Substitutions in a nanobody designed against a Spirochaetales cupin

The target is a cupin from Spirochaetales: MQEKVIDSEMHGFRDVFFSKGWRVAYADYNPLGNDIAAIHKIEKHLETEEVFYLLKGSVCLVTAGQGEAIGPLICHYLKEGTLYVVDKGEWHVGVFHPGSAVLIVENEAESLSNSYELCSKDRESLKKIFI

The starting nanobody, numbered sequentially rather than by an antibody scheme: QVQLVESGGGLVQAGGSLRLSCAASGSTLSDLFVGWYRQAPGKQRDFLAVIYVSGSTRYADSVKGRFTISRDNAKNTAYLQMNSLKVEDTAVYYCAAAPPDDQRTFYWGQGTQVTVSS

Backbone model:
């Protein structure tokens, strides 16, 4: 058995444990990284899924479909006790409220990914659906 | 590659003011989100203020109205103006920066000590 302590001096995303095929990460609110005002990019992982599980507070998992271009931005507020799976090729980004944290399970290594830089119009649309 | 160096810390009496500086090299600060954090002994590192690439700012409730974040692009330097200092503000103060296109990369300075005496 191993005990993994979350580093209290770090903020935002950090890896906690690596195994063959998968890793566990912890992400908490960081105004520089995952506040609504910090969101400039959305991503999709072409060959792997990503799992989100709410630990505390409020987090919106934003999706934008599985096409080559982003579709409509949809905010999915994570519920306690529910495991959320981002599908292969699904555009997504997590947007955090202060005091929030999630556990993440994903592939152990970097996977093939596409990114899309959100323009000012996209970011304004995101602000309207983030409450 | 980005290096951040804080300066301007020291001893100050309660009610006083201090301005911290964060000099950057290896990147242009106006292309980064820049923030200030602090850590008191035995506590976690707490967020204080951020200035985004847009120029908009956000503050922790504990310092709102007393602290002001700014940057001088010509000097590639960010500042934290701290007014009406309290003993509770005693901590090591850290500058941080993050690129808008990478939510998992953060750059940290080594910290500067601020001690507020009564």
């Amino acid at each position: 058995m191993q005990e993994k302590v979350i580093d209290s001096e770090m903020h935002g995303f950090r890896d906690v444990f690596f195994s063959k095929g998968w890793r566990v990460a912890y992400a908490d609110y960081n105004p520089l990284g995952n506040d609504i005002a910090a969101i400039h990019k959305i991503e999709k992982h072409l060959e792997t899924e990503e799992v989100f599980y709410l630990l505390k507070g409020s987090v919106c998992l934003v999706t934008a479909g599985q096409g080559e271009a982003i579709g409509p931005l949809i905010c999915h507020y994570l519920k306690e006790g529910t495991l959320y799976v981002v599908d292969k090729g699904e555009w997504h980004v997590g947007v955090f409220h202060p005091g929030s944290a999630v556990l993440i399970v994903e592939n152990e290594a970097e996977s093939l990914s596409n990114s899309y830089e959100l323009c000012s119009k996209d970011r304004e649309s995101l602000k309207k659906i983030f409450i | 590659q980005v290096q951040l160096v804080e300066s301007g810390g020291g001893l100050v009496q309660a009610g006083g003011s201090l301005r911290l500086s964060c000099a950057a090299s290896g990147s242009t600060l106006s292309d980064l989100f820049v923030g200030w954090y602090r850590q008191a002994p035995g506590k976690q590192r707490d967020f204080l203020a951020v200035i985004y690439v847009s120029g908009s700012t956000r503050y922790a409730d504990s310092v709102k109205g007393r602290f002001t974040i700014s940057r001088d692009n010509a000097k590639n330097t960010a500042y934290l103006q701290m007014n009406s200092l309290k003993v509770e503000d005693t901590a090591v103060y850290y500058c941080a920066a993050a690129p808008p296109d990478d939510q998992r990369t953060f750059y940290w300075g080594q910290g500067t000590q601020v001690t507020v005496s009564s």

All structures and binding effects described here are computed, and none has been measured.

What does p.Phe33Asn do in the binder's CDR1? In the starting design, which serves as the initial reference, Phe33 rests against target Leu32, Ala38 and His40.

Prediction: Affinity rises in the calculation, and the variant becomes the reference. Asn33 still touches target Leu32 and adds a hydrogen bond to its backbone, so a small amide probably suits this loop better than a ring. Other contacts shift too: binder Phe47 reaches target Leu32, while binder Tyr37 loses its hydrogen bond to target Asn30.

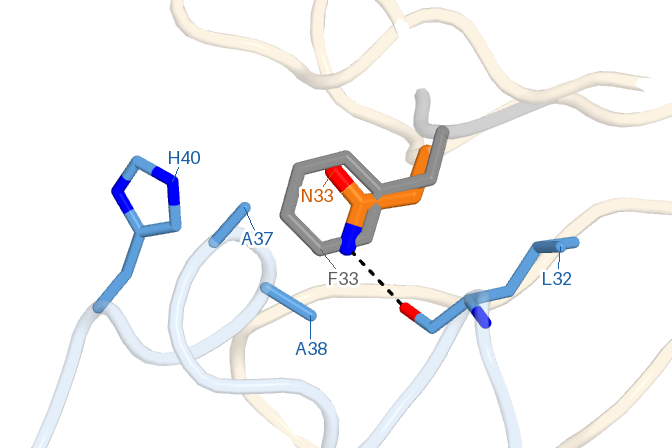
The p.Phe33Asn site, with the old side chain gray, the new one orange, and target Leu32, Ala37, Ala38 and His40 blue. The close-ups each come from a single predicted structure, whose polar contacts are dashed; the description keeps to bonds found in a majority of the models.

How does p.Ala96Tyr fare in CDR3, where the alanine only grazes target Leu32?

Prediction: The calculation disfavors it, and Ala96 stays. Tyr96 lies against target Asn30 and Leu32 and hydrogen-bonds to the former, but binder Tyr37 and Phe106 lose contact with that leucine. The large ring seems to crowd an already occupied area.

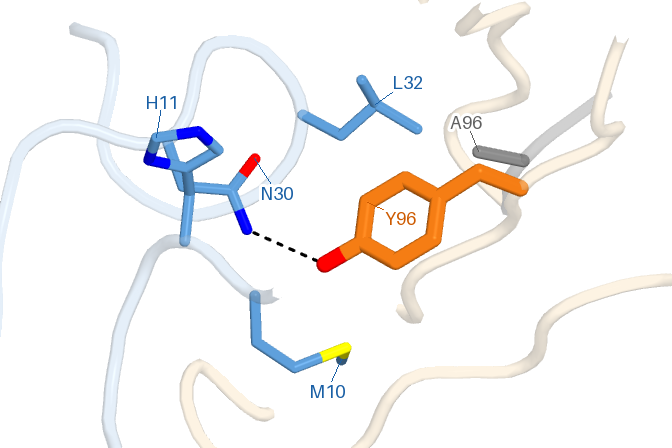
The p.Ala96Tyr site with target Met10, His11, Asn30 and Leu32.

What follows from p.Ala98Val, at a CDR3 alanine that already sits against target Leu32?

Prediction: The modelled interaction gets stronger, and Val98 joins the reference. It touches the same leucine, while binder Asn33 gains contact with target Ala38, including a hydrogen bond to its backbone. A modestly larger nonpolar side chain plausibly fits the leucine more snugly.

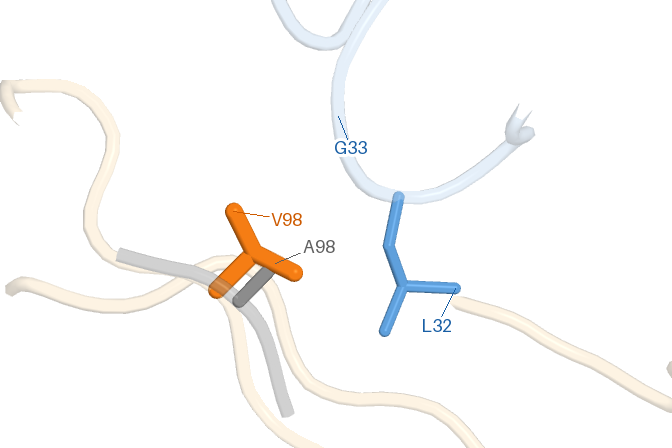
The p.Ala98Val site with target Leu32 and Gly33.

What is the effect of p.Tyr52Arg in CDR2? The tyrosine hydrogen-bonds to the backbone of target Pro31 and covers that residue, Ala37 and Ala38.

Prediction: The substitution is computed to be strongly unfavorable and is dropped. No reliable bound arrangement emerges, so there are no new contacts to interpret. A flexible, charged side chain may be a poor replacement for a ring on this largely nonpolar patch.

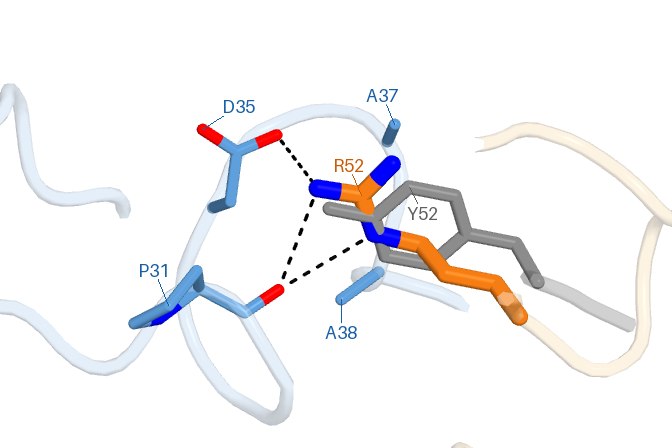
The p.Tyr52Arg site with target Pro31, Asp35, Ala37 and Ala38.

What happens with p.Ser56Met + p.Asp101Asn + p.Asp102Ile? Ser56 in CDR2 skims target Ala37. In CDR3, Asp101 lies against target Lys41, and Asp102 has no consistent partner.

Prediction: Computed affinity falls, and the reference stands. Met56 settles on target Ala37 and Ile102 on target Lys41 and Val93, while Asn101 nearly leaves the lysine. Removing two negative charges near that lysine may outweigh the added packing, but the three effects cannot be separated.

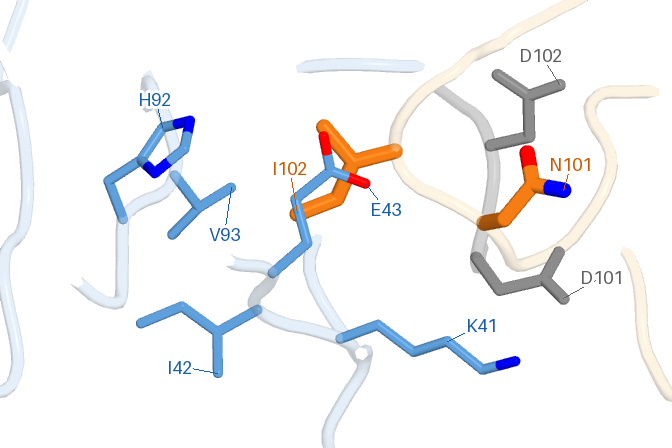
The p.Asp101Asn + p.Asp102Ile sites with target Lys41, Glu43 and Val93, the old binder superimposed on the new pose.

How does the design respond to p.Gly35Ile + p.Ala97Leu + p.Phe106Asn? Gly35 in CDR1 and Ala97 in CDR3 just reach target Leu32, while Phe106 in CDR3 rests on target Asn30 and Leu32.

Prediction: The calculation heavily disfavors the set, and none of it is kept. The binder cannot be placed with confidence. Extra bulk near the target leucine could obstruct the fit, though losing the aromatic ring may also matter.

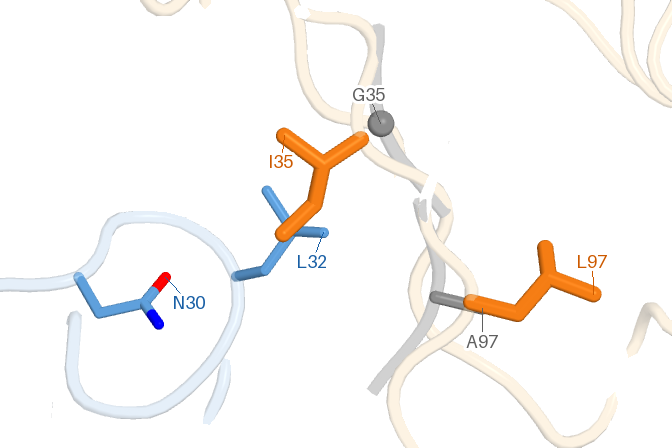
The p.Gly35Ile + p.Ala97Leu sites with target Asn30 and Leu32, the variant superimposed on the earlier design's pose.

What does p.Phe106Met do, replacing that same ring beside target Asn30 and Leu32?

Prediction: It is favored by the calculation and enters the reference. Met106 only brushes target His11, Asn30 and Leu32, and binder Asn33 loses its hydrogen bond to the backbone of target Ala38. These contacts do not explain the gain, although a flexible nonpolar chain might be easier to accommodate than a rigid ring.

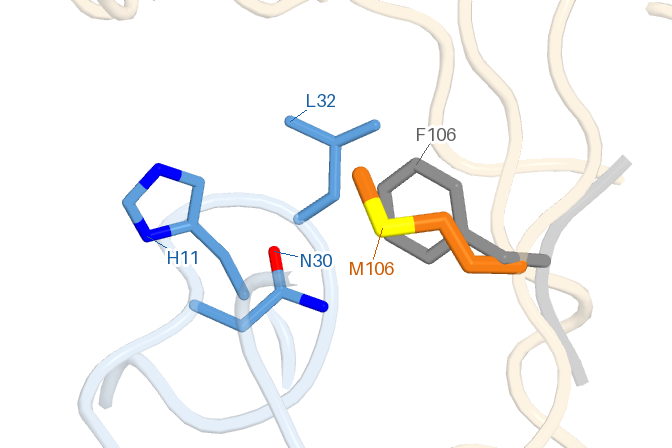
The p.Phe106Met site with target His11, Asn30 and Leu32.

What comes of p.Tyr52Gly + p.Arg58Glu + p.Asp101Asn? Binder Tyr52 hydrogen-bonds to the backbone of target Pro31 and covers target Ala37 and Ala38. Arg58 in CDR2 hydrogen-bonds to target Tyr29 in this reference, and binder Asp101 touches target Lys41.

Prediction: The modelled interaction gets much weaker, so the reference is unchanged. Gly52 has only a glancing contact with target His40, Glu58 touches target Ala37 but sits near the negative target Asp35, and Asn101 stays on the lysine. Both the missing ring and charge repulsion are plausible causes.

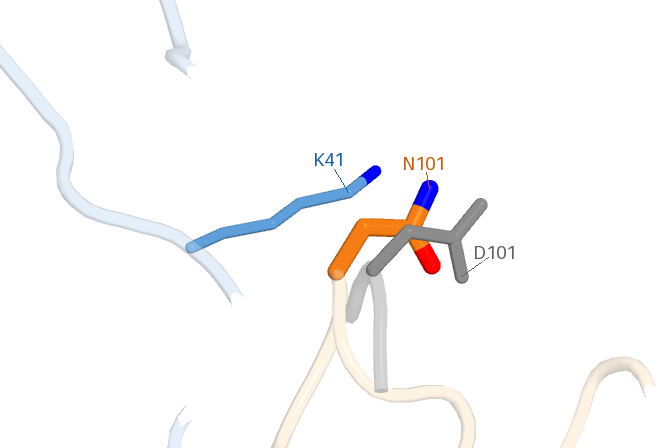
The p.Asp101Asn site with target Lys41.

How does p.Tyr52Phe compare? It removes the hydroxyl from a tyrosine that bonds to the backbone of target Pro31 and lies over target Ala37 and Ala38.

Prediction: Expected affinity falls, and Tyr52 stays in the reference. Phe52 covers both alanines but cannot make the hydrogen bond. That loss is the likely cost, despite a new backbone hydrogen bond between binder Arg45 and target His11.

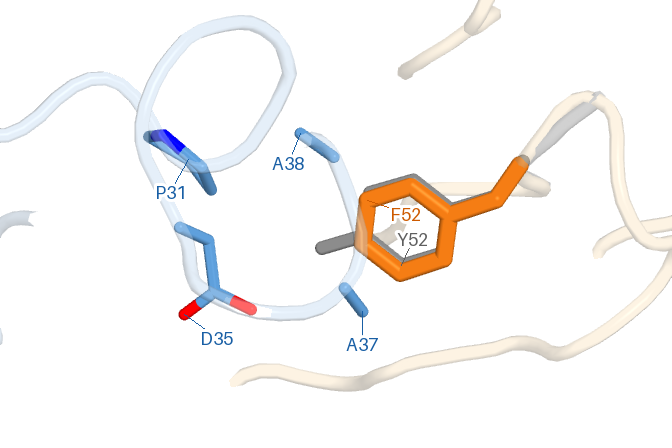
The p.Tyr52Phe site with target Pro31, Asp35, Ala37 and Ala38.

What about p.Ser56Ala, at a CDR2 serine with no lasting target contact in this reference?

Prediction: Computed affinity is about the same, and the serine is retained. Ala56 finds no regular partner either, which suggests that the hydroxyl contributes little to the interface.

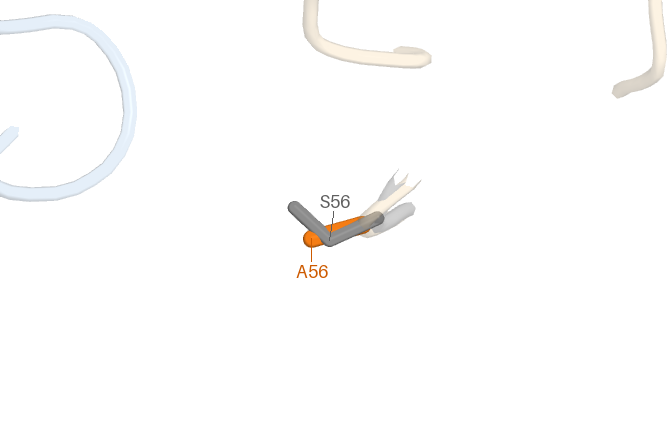
The p.Ser56Ala site, with no target residue near enough to draw.

What results from p.Tyr52Phe + p.Pro100Val + p.Gln103Pro? Binder Tyr52 bonds to the backbone of target Pro31 and covers target Ala37 and Ala38. In CDR3, Pro100 meets target His40 and Gln103 meets target Gly33.

Prediction: The combination is computed to be favorable, and all three substitutions pass into the reference. Phe52 keeps the alanine contacts without the hydrogen bond, Val100 stays on the histidine, and Pro103 scarcely reaches the glycine. Since p.Tyr52Phe alone is disfavored, the benefit presumably involves one or both CDR3 substitutions. Relocating a proline may reshape that loop, but the contacts show no clear cause.

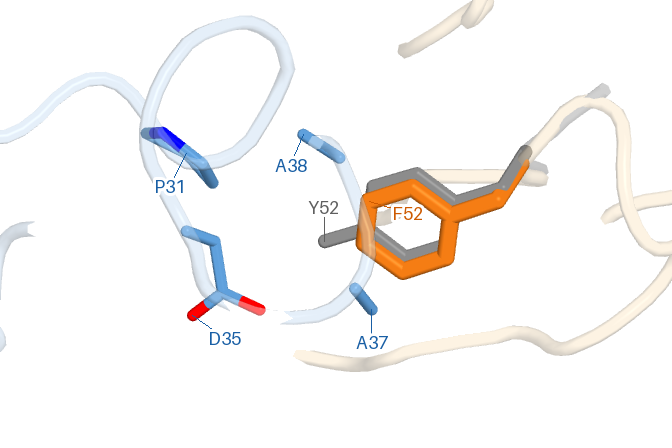
The p.Tyr52Phe site in the combined variant, with target Pro31, Asp35, Ala37 and Ala38.

How does p.Asn33Tyr fare, given that the asparagine touches target Leu32 and hydrogen-bonds to its backbone?

Prediction: Modelled affinity falls sharply, and Asn33 is kept. Tyr33 instead contacts target Ala38 and bonds to that backbone. Binder Val53 loses target His40, although binder Gln39 and Val100 gain hydrogen bonds. Together with the phenylalanine result, this suggests that the position suits a compact residue able to bond to the target Leu32 backbone.

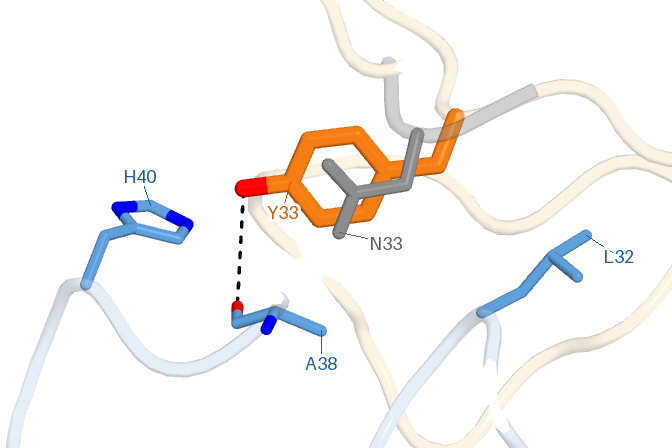
The p.Asn33Tyr site with target Leu32, Ala38 and His40.

What does p.Ala96Val do, where the alanine makes only marginal contact with target Leu32?

Prediction: The modelled interaction is essentially unchanged, and Ala96 remains. Val96 gains contact with the leucine as binder Tyr37 loses it, apparently an even trade. Valine probably avoids the wider crowding that tyrosine brings here.

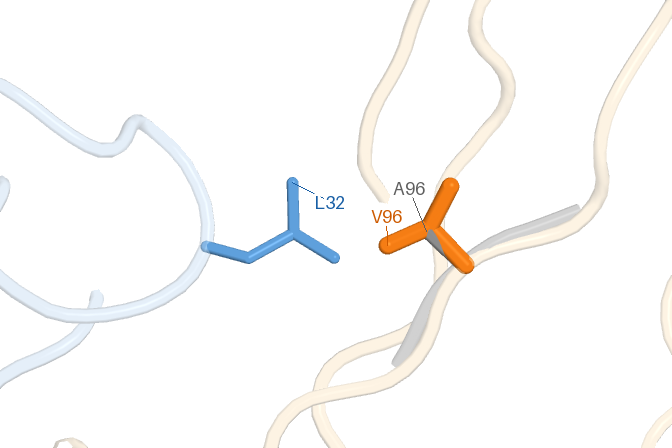
The p.Ala96Val site with target Leu32.

What is the effect of p.Arg58Asn? In the current reference, the arginine forms a salt bridge with target Asp35.

Prediction: The calculation has no clear preference, so Arg58 stays. Asn58 hardly reaches the aspartate. The salt bridge seems to bring little net benefit, perhaps because water can satisfy both charges nearly as well.

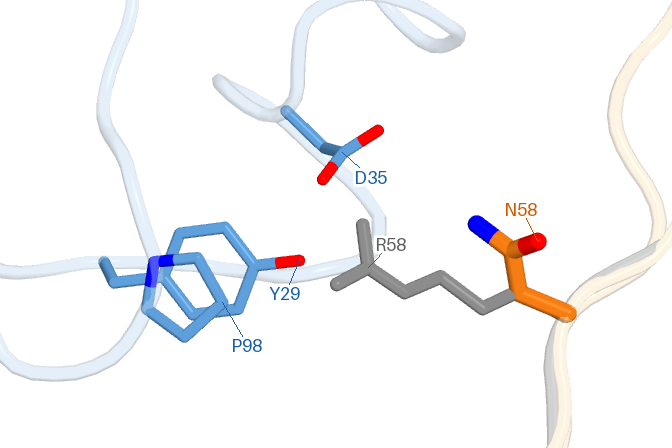
The p.Arg58Asn site with target Tyr29, Asp35 and Pro98.

What happens with p.Gly35Glu, at the CDR1 glycine lying just within reach of target Leu32?

Prediction: This variant is strongly disfavored by the calculation and is set aside. It yields no dependable model of the complex. Glutamate would put both bulk and charge beside the nonpolar leucine, and a shortage of room would also fit the earlier variant containing Ile35.

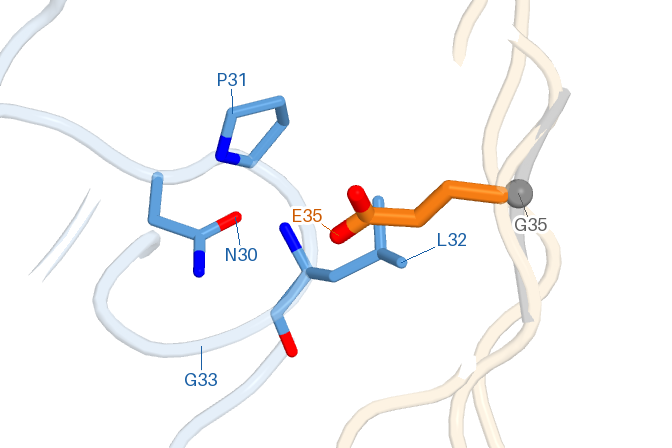
The p.Gly35Glu site with target Asn30, Pro31, Leu32 and Gly33, the variant superimposed on the earlier design's pose.

How does the neighboring p.Val34Gly compare? This CDR1 valine also has only faint contact with target Leu32.

Prediction: Expected affinity holds about level, and Val34 is retained. Gly34 is similarly peripheral, while binder Phe47 picks up target Met10. The valine side chain probably does little directly at the interface.

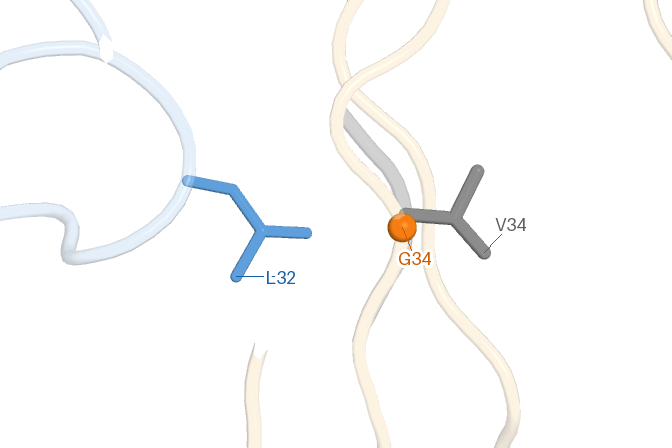
The p.Val34Gly site with target Leu32.

What follows from p.Arg104Tyr in CDR3? The arginine lies on target Phe13 and forms salt bridges with target Glu50 and Glu106, but is close to the positive target Arg23.

Prediction: The exchange is computed to be roughly neutral, and Arg104 stays. Tyr104 keeps the phenylalanine contact and also touches and hydrogen-bonds to target Glu43. These contacts, along with relief from charge repulsion, may offset the lost salt bridges.

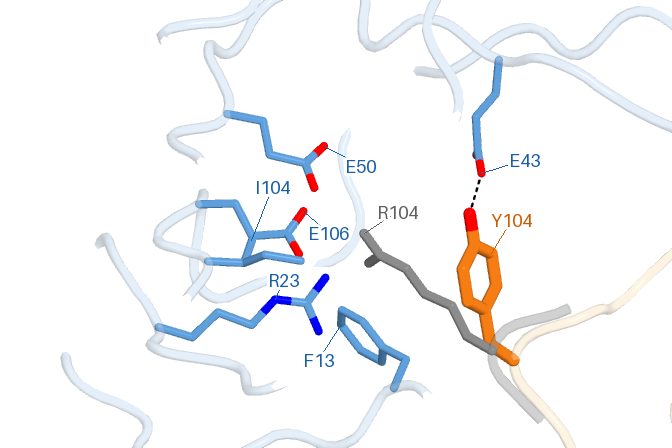
The p.Arg104Tyr site with target Phe13, Arg23, Glu43, Glu50 and Glu106.

What comes of p.Asn33Tyr + p.Arg58Asn + p.Asp101Lys? Binder Asn33 touches target Leu32 and bonds to its backbone, Arg58 pairs with target Asp35, and Asp101 has a backbone hydrogen bond with target Lys41.

Prediction: The modelled interaction becomes far weaker, and the reference stands. Tyr33 contacts and hydrogen-bonds to target Ala38 and His40, Asn58 has no stable partner, and Lys101 keeps the backbone bond. New framework contacts with target Glu9 and His11 do not compensate. Because p.Asn33Tyr alone is strongly disfavored and p.Arg58Asn is neutral, the tyrosine could account for the loss, while the lysine's share is unknown.

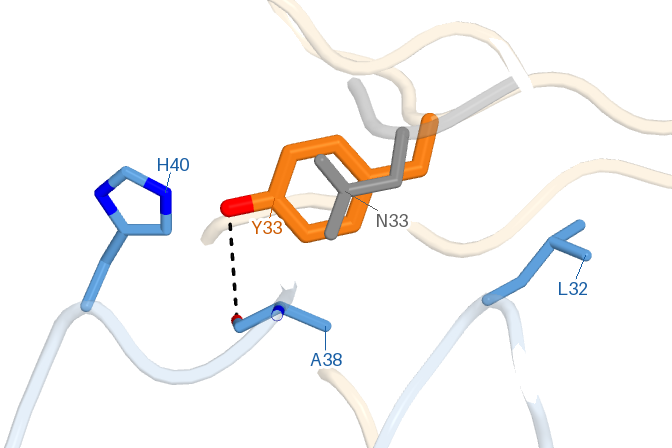
The p.Asn33Tyr site in the combined variant, with target Leu32, Ala38 and His40.

The best design overall carries p.Phe33Asn + p.Tyr52Phe + p.Ala98Val + p.Pro100Val + p.Gln103Pro + p.Phe106Met. The calculation favors it over the starting design by a wide margin and models its interface with confidence.

Its sequence is: QVQLVESGGGLVQAGGSLRLSCAASGSTLSDLNVGWYRQAPGKQRDFLAVIFVSGSTRYADSVKGRFTISRDNAKNTAYLQMNSLKVEDTAVYYCAAVPVDDPRTMYWGQGTQVTVSS

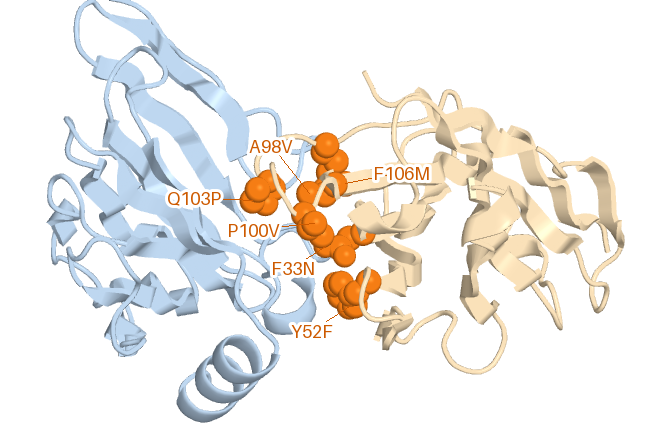
The whole final complex, with the target pale blue, the binder pale orange, and side chains that differ from the start as orange spheres.

The predictions favor a binder that surrounds target Leu32 without crowding it. Binder Asn33 supplies a small amide for the leucine's backbone, and Val98 supplies modest nonpolar bulk alongside binder Tyr37, Phe47 and Val50. Nearby, methionine is preferred to phenylalanine at binder position 106.

They also favor an aromatic ring at binder position 52, over target Ala37 and Ala38. Tyrosine is preferred in the direct comparison, and phenylalanine comes out ahead only in the company of Val100 and Pro103. Binder Val53 and Val100 cover target His40. The salt bridges appear replaceable, since binder position 58 accepts asparagine and position 104 accepts tyrosine with little computed change.

The predictions argue against aromatic residues at binder position 33, tyrosine at 96, arginine at 52, and glutamate or probably other bulky residues in place of Gly35. Several disfavored variants gain contacts, so each new contact needs to be weighed against what it displaces.